Side-chain edits at the interface of a minibinder and a metallo-beta-lactamase domain

The surface that the binder covers on its target, a metallo-beta-lactamase domain-containing protein, consists largely of loops, bordered by a helix rich in aromatic residues. The 85-residue minibinder meets it with a helix, a loop and several strands. All structures and binding effects described here are model predictions, and experiments might show something different.

Target sequence: MQIIYQPMGQYQTNCYIVTINGKDFIVDPGVGATSWVLANVKNPIAILNTHGHFDHVWSNAELKEKLNIPIVIHEKDAFFLQKDQFGMQMPKSEPDILVHGDQTLDIAGEKITFIHFPGHTPGCSVIDFGDFWCSGDFIFKGSIGRVDFPYSDPEDMKASLKKFKSIEYNKPVYPGHGEPTSIQAEQRFVDYWLSAI

Starting binder sequence: MKVKVEAFNKTEEAEEVKKELESMEAEEAKRYLFAMGEIFPLEGGKKLYFLRVKVLDEEKPVYEVEANLSIDGEPKLLKYIIEEE

The two are predicted to dock like this:
């Protein structure tokens, strides 16, 4: 299992390509991601969105059209794909597979788990590939997703942080912004964040 | 065309963030304050995340900002008042 990434656009949003058994999964293709993705995939299978904010989904529509692959997102964030976000004129996209709760999907013979961690957005999810997480904007290296945007919920984030603290395994974490971290490294700060938000 | 930043924290790190914010155009700084899922990268393994932005006065744009500066994975909460010049 291999992972590569490129920060995209002025917001430096990490777009990931995860390769499993010769199958490429595209995570959060943001602003300007299309050319980089097309240069680096060999067998594109699906677009996976951790959440619906514009900087994570900007290239969804273009990549779906060019590669003829489905878009997968949590049901509670699906509305973001059709919404005018802050007047940014984001290309709208149609999700093909909606995730409900915590759900393991079988996509082209690969098991991929979405773990629901709402707070930053209603459908904010971690994507668990087995060997590692793509955490989107739930947790970062030494930070968490902010909860003062439209549709954010600080109480959901507190519950999500408690759920995260209860995880007894450790995996590498590839966040929506910044450098990789790990579950155990970020669990150290959960009580700090619970008191700050 | 710039922002004026007053730091509540008097540390070297807080001053570094203040200078970075003051170096950009006011519209760019505002985009970071209100854009979704934004990280504001700094050199040396430092990353700035905005946690909470409160608008104190929309007609004289003044913001109370709580930010987290992650330094090598260690969080540091910073507080600012930011206003357009």

Each candidate is compared with the parent sequence, the best design at that point. Edits always refer to the binder.

The first candidate, p.Gly37Gln/p.Tyr49Ile, changes a loop glycine whose backbone hydrogen-bonds to target His177 and a third-strand tyrosine resting on target Phe140 and Ser143. Predicted affinity decreases. The glutamine adds contacts, including with target Arg146, but the isoleucine loses Phe140, and binder Ser70 releases target Lys141 and Gly142. These losses may outweigh the gains.

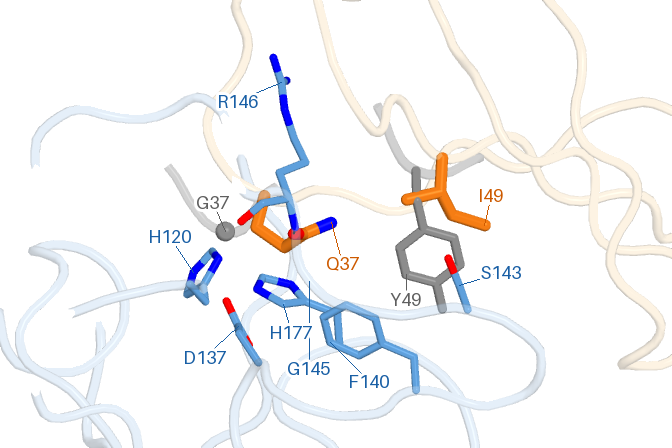
The p.Gly37Gln/p.Tyr49Ile edits near target Phe140, Ser143 and His177, with old side chains gray, new ones orange and target residues blue. Throughout, dashed lines are the polar contacts of just the one model drawn; the text counts only contacts that most of the models share.

In p.Met36Asn/p.Glu74Gly, the original loop methionine lies against target His53, Phe54, Phe86 and Phe149, while the fifth-strand glutamate forms a salt bridge with target Arg188 and touches Phe189. The calculation strongly disfavors the pair. No reliable binding arrangement emerges, and either edit could be responsible.

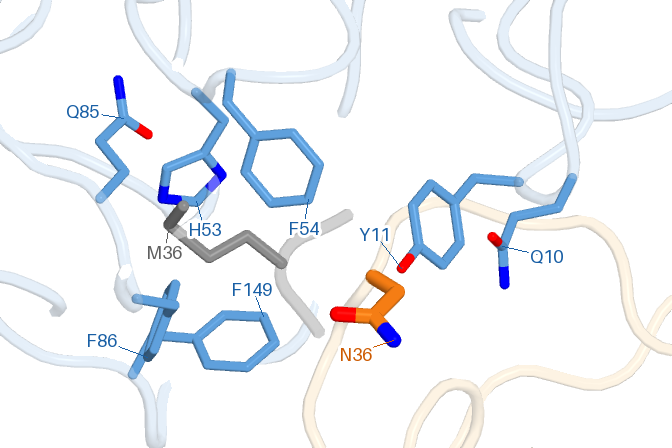
The p.Met36Asn edit among target His53, Phe54, Phe86 and Phe149.

Next, p.Glu74Ile alone replaces the acidic partner of target Arg188 with a hydrophobic residue. Predicted binding is much weaker, and the binder's placement is uncertain. Isoleucine might suit the neighboring target Phe189, but it offers the arginine no polar partner, which probably matters more.

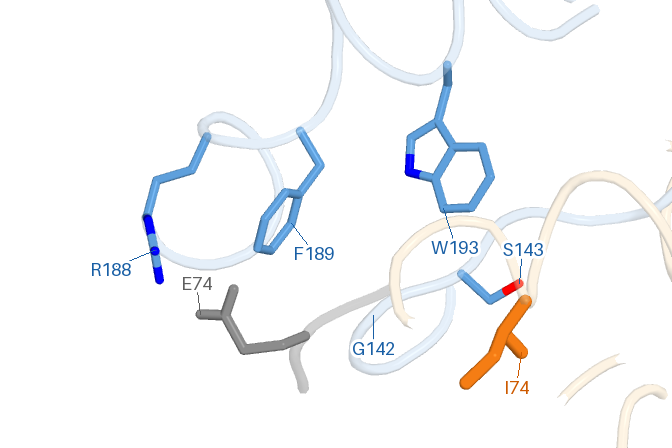
The p.Glu74Ile edit beside target Arg188 and Phe189.

On the fourth strand, p.Asn68Phe replaces an asparagine that hydrogen-bonds to target Ser143 and the Gly142 backbone while touching Trp193. The edit is expected to reduce affinity sharply and yields no dependable complex. A phenyl ring cannot reproduce the amide's hydrogen bonds and may also be too bulky.

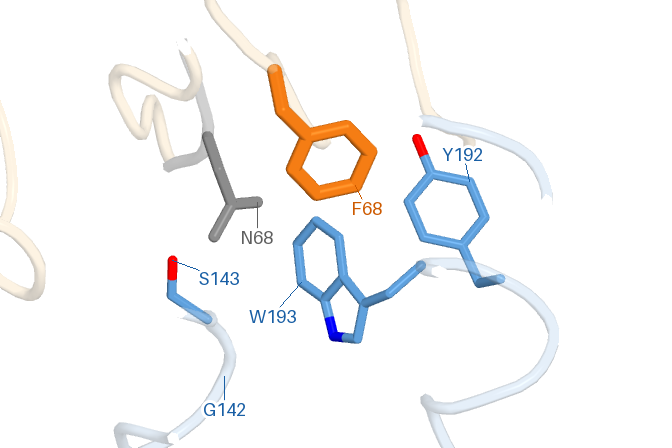
The p.Asn68Phe edit with target Gly142, Ser143 and Trp193.

Candidate p.Arg31Ile/p.Glu74Asp removes a second-helix arginine that grazes target Gln10 and shortens the acid paired with target Arg188. It is computed to be highly unfavorable, with no well-defined placement. Aspartate may have the charge without the reach, although the arginine's removal could also contribute.

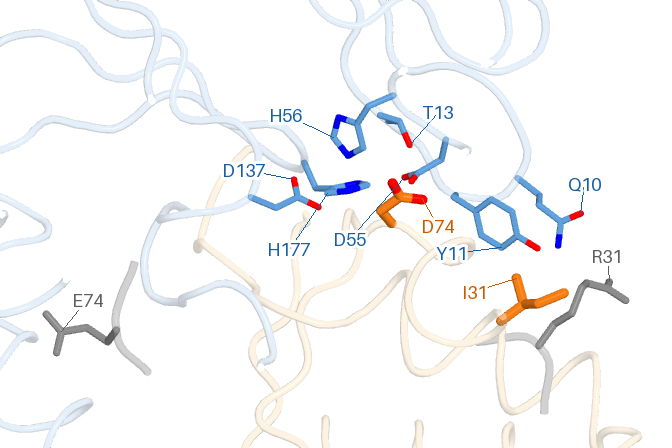
The p.Arg31Ile/p.Glu74Asp candidate, with target Gln10, Tyr11 and His177 drawn.

With p.Met36Gly/p.Ile39Met, the side chain lying against target His53, Phe54, Phe86 and Phe149 is removed, and a second-strand isoleucine that skims target Tyr11, Gln12, His177 and Gly178 is replaced. Predicted affinity increases greatly, and both edits enter the parent sequence. Binder Gly36 makes little contact, while Met39 settles against target His177. Backbone hydrogen bonds appear from binder Tyr32 and Gly37 to target Arg146, and binder Ala35 trades its packing against target Tyr11 for a backbone hydrogen bond. Glycine's flexibility may let the loop fit more closely, but neither edit is tested alone.

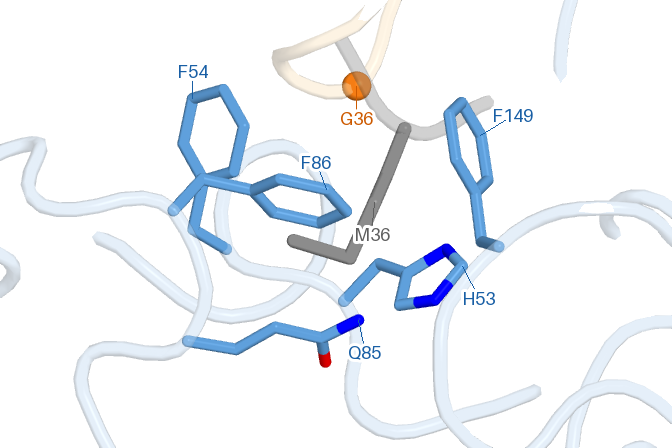
The p.Met36Gly edit facing target Phe54, Phe86 and Phe149.

Candidate p.Gly36Ile/p.Glu74Phe puts hydrophobic residues in place of that glycine, which only brushes the target's aromatic rings, and the glutamate paired with target Arg188. Predicted binding is far weaker, and no trustworthy arrangement is found. Losing the salt bridge could be enough, though a branched residue may also strain the loop.

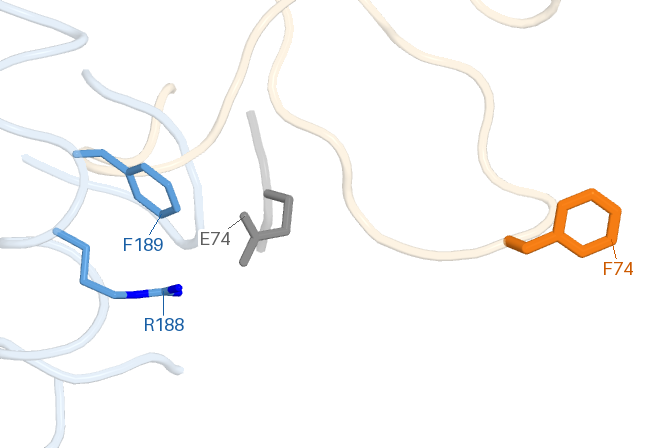
The p.Glu74Phe edit next to target Arg188 and Phe189.

The p.Ala35Leu edit enlarges a loop residue whose backbone hydrogen-bonds to target Tyr11. It is strongly disfavored by the calculation. Leucine reaches target Phe86, but the Tyr11 bond disappears, as do the bonds from binder Tyr32 and Gly37 to target Arg146. The extra bulk seems to displace the loop.

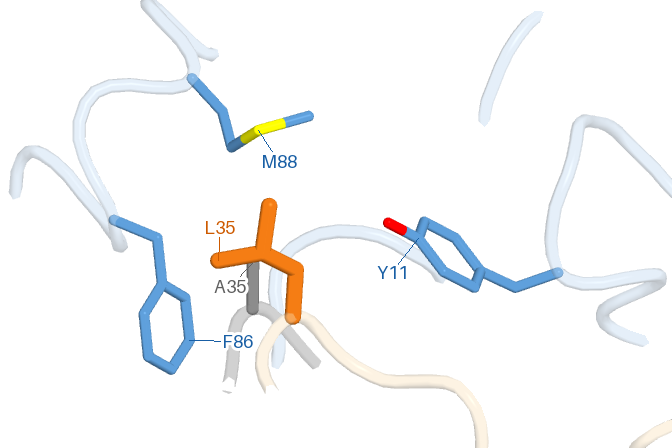
The p.Ala35Leu edit near target Tyr11, Phe86 and Met88.

In p.Glu38Asp/p.Glu74Gln, the first glutamate sits in the loop against target His120, Arg146 and His177, near the like-charged Asp137, and the second pairs with target Arg188. Predicted affinity decreases. The aspartate touches target Phe140 and Arg146 but loses the histidines while staying near Asp137, and the neutral glutamine forms no salt bridge. Either loss could explain the decline.

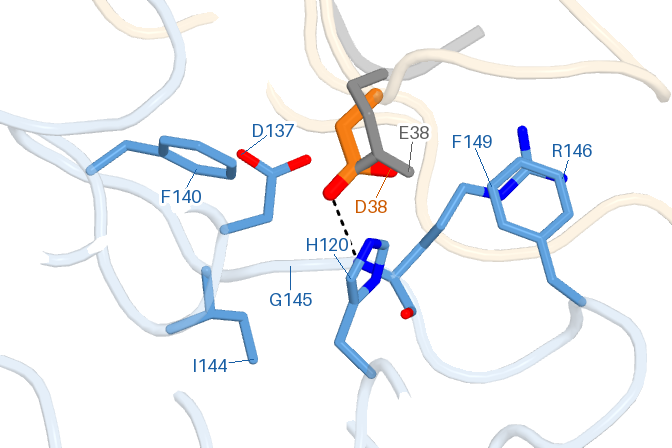
The p.Glu38Asp edit among target His120, Asp137, Phe140 and Arg146.

On the fifth strand, p.Pro75Ile replaces a proline nestled against target Phe189, Tyr192 and Trp193. A large reduction in affinity is expected, and the binder cannot be placed with confidence. The compact proline ring probably fits these aromatics in a way that a branched chain cannot.

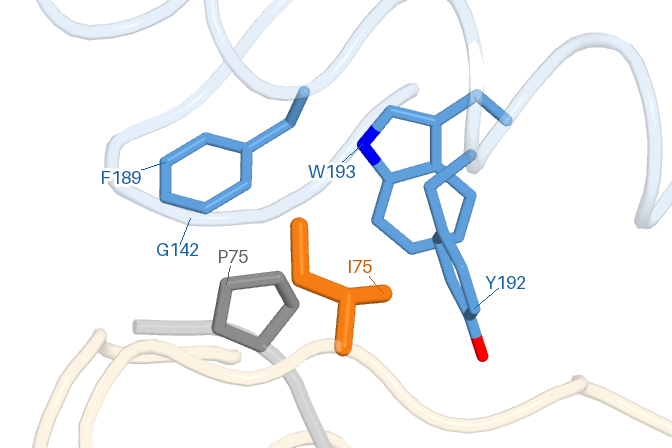
The p.Pro75Ile edit with target Phe189, Tyr192 and Trp193.

Candidate p.Val53Arg adds a positive charge on the third strand, where the valine backbone hydrogen-bonds to target Asp148. The change is computed to be unfavorable. Arginine keeps that bond and gains a salt bridge to Asp148, but it also approaches target Arg146, whose repulsion may outweigh the benefit.

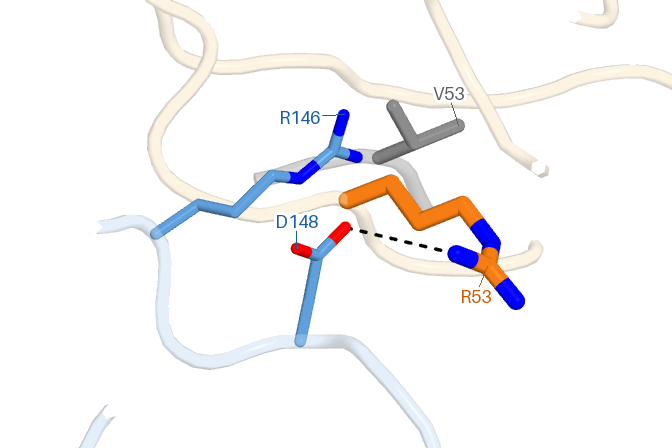
The p.Val53Arg edit beside target Arg146 and Asp148.

The pair p.Leu33Asp/p.Gly73Glu alters a second-helix leucine whose backbone bonds to target Arg146 and a loop glycine lightly touching target Lys141, Gly142, Arg188 and Phe189. Predicted affinity decreases steeply. Without a reliable complex, the contacts cannot show why, although aspartate is generally poor at sustaining a helix.

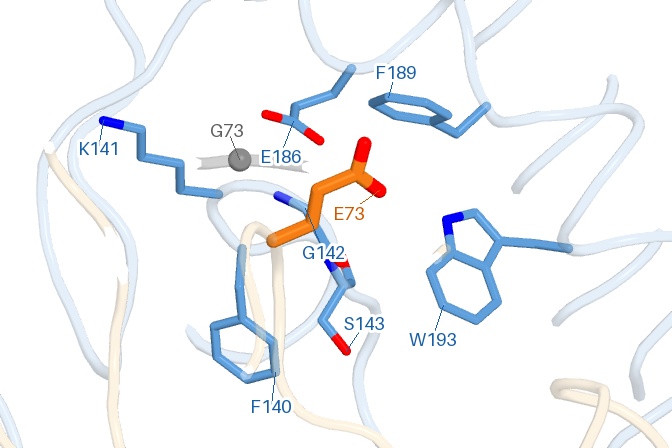
The p.Gly73Glu edit near target Lys141, Gly142, Glu186 and Phe189.

Candidate p.Glu38Gly/p.Tyr49Ile removes the acid lying against target His120, Arg146 and His177, along with the ring covering target Phe140 and Ser143. Predicted binding is weaker. Glycine makes only marginal contact, isoleucine retains just Ser143, and binder Ala35 and Gly37 lose their backbone bonds to target Tyr11 and Arg146. Any relief of repulsion from target Asp137 appears insufficient to compensate.

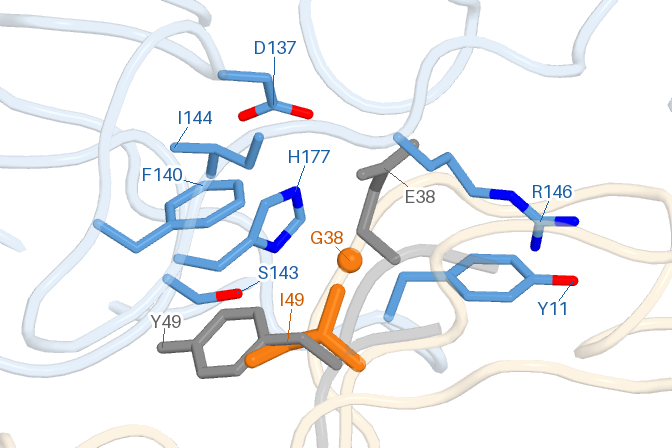
The p.Glu38Gly/p.Tyr49Ile edits with target Asp137, Phe140, Ser143 and Arg146.

With p.Pro75Val, a residue of similar size replaces the proline contacting target Phe189, Tyr192 and Trp193. The calculation disfavors it heavily. Valine touches target Gly142, Phe189 and Tyr192 but misses Trp193, suggesting that proline's shape or backbone constraint matters beyond its hydrophobicity.

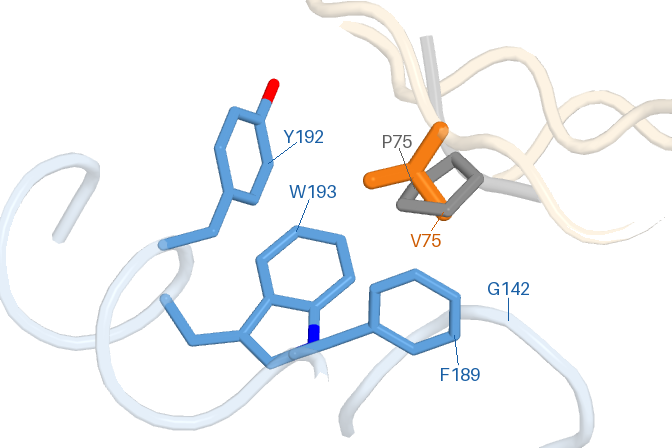
The p.Pro75Val edit among target Gly142, Phe189, Tyr192 and Trp193.

The p.Asn68Asp edit converts the amide bonded to target Gly142 and Ser143 into a carboxylate. Predicted affinity falls sharply, leaving the binding geometry unresolved. Aspartate matches asparagine in size but, like phenylalanine, has no side-chain hydrogen-bond donor, which the target backbone probably requires here.

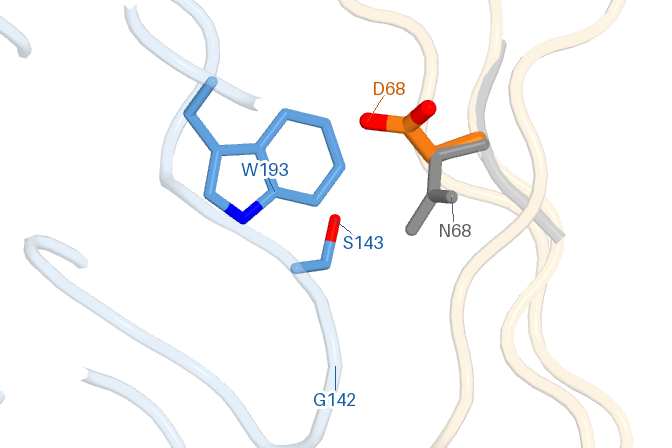
The p.Asn68Asp edit beside target Gly142, Ser143 and Trp193.

Candidate p.Leu51Gln substitutes a polar residue for a third-strand leucine resting on target Trp193. It is expected to enhance affinity and becomes the parent sequence. Glutamine preserves the tryptophan contact and adds hydrogen bonds to target Ser143 and the Ile144 backbone, apparently satisfying polar groups that leucine cannot.

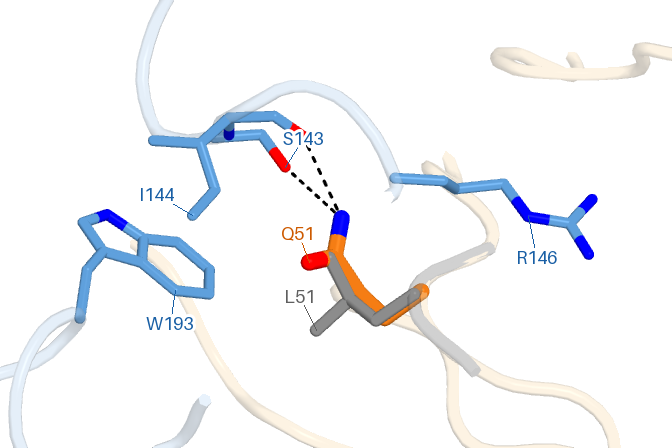
The p.Leu51Gln edit with target Ser143, Ile144 and Trp193.

In p.Tyr49His/p.Lys76Val, the original tyrosine touches target Phe140 and Ser143 and by now also bonds to the His177 backbone, while the fifth-strand lysine scarcely reaches target Tyr192. The pair is computed to be very unfavorable. Histidine keeps Phe140 and hydrogen-bonds to Ser143 but loses the His177 bond, and valine remains peripheral. Binder Arg31 and Tyr32 also lose hydrogen bonds to target Gln10. The shorter side chain at position 49 is a plausible cause, though its effect is not isolated.

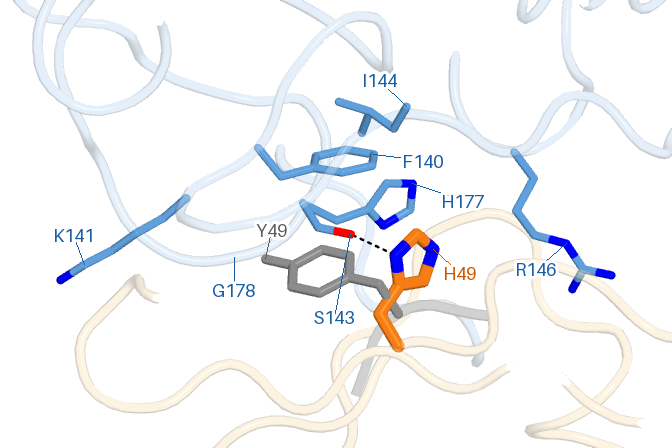
The p.Tyr49His edit near target Phe140, Ser143 and His177.

The best design overall carries p.Met36Gly/p.Ile39Met/p.Leu51Gln. Its interface is modelled with confidence, and its predicted binding is much stronger than that of the starting design.

Final binder sequence: MKVKVEAFNKTEEAEEVKKELESMEAEEAKRYLFAGGEMFPLEGGKKLYFQRVKVLDEEKPVYEVEANLSIDGEPKLLKYIIEEE

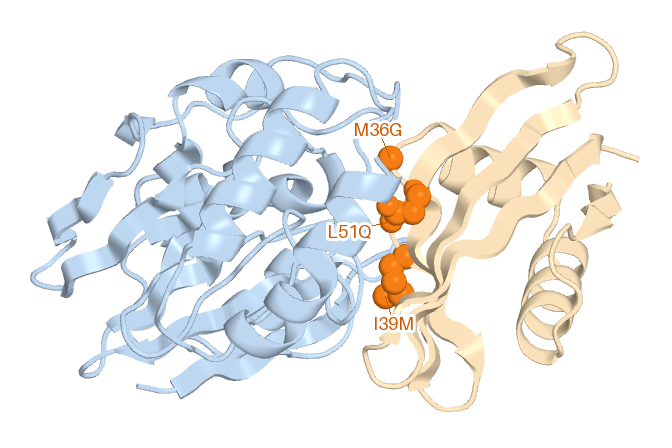
The final complex, with the target pale blue, the binder pale orange and side chains that differ from the start as orange spheres.

Around the target's aromatic helix and adjacent loop, the predictions favor binder Pro75 against the rings, Glu74 opposite target Arg188, and amides at binder positions 51 and 68 that hydrogen-bond to the loop while touching target Trp193. Single edits support each of these choices. Along target Tyr11, Arg146 and His177, they favor close backbone hydrogen bonding, with a small alanine at binder position 35. Binder Gly36, Glu38, Met39 and Tyr49 are also preferred, although that evidence comes from paired edits. The predictions disfavor bulk in the binder loop, branched replacements for Pro75, loss of the Asn68 amide or the Glu74 salt bridge, and a positive charge at position 53 near target Arg146. Added contacts appear to help only when the existing hydrogen bonds and packing largely survive.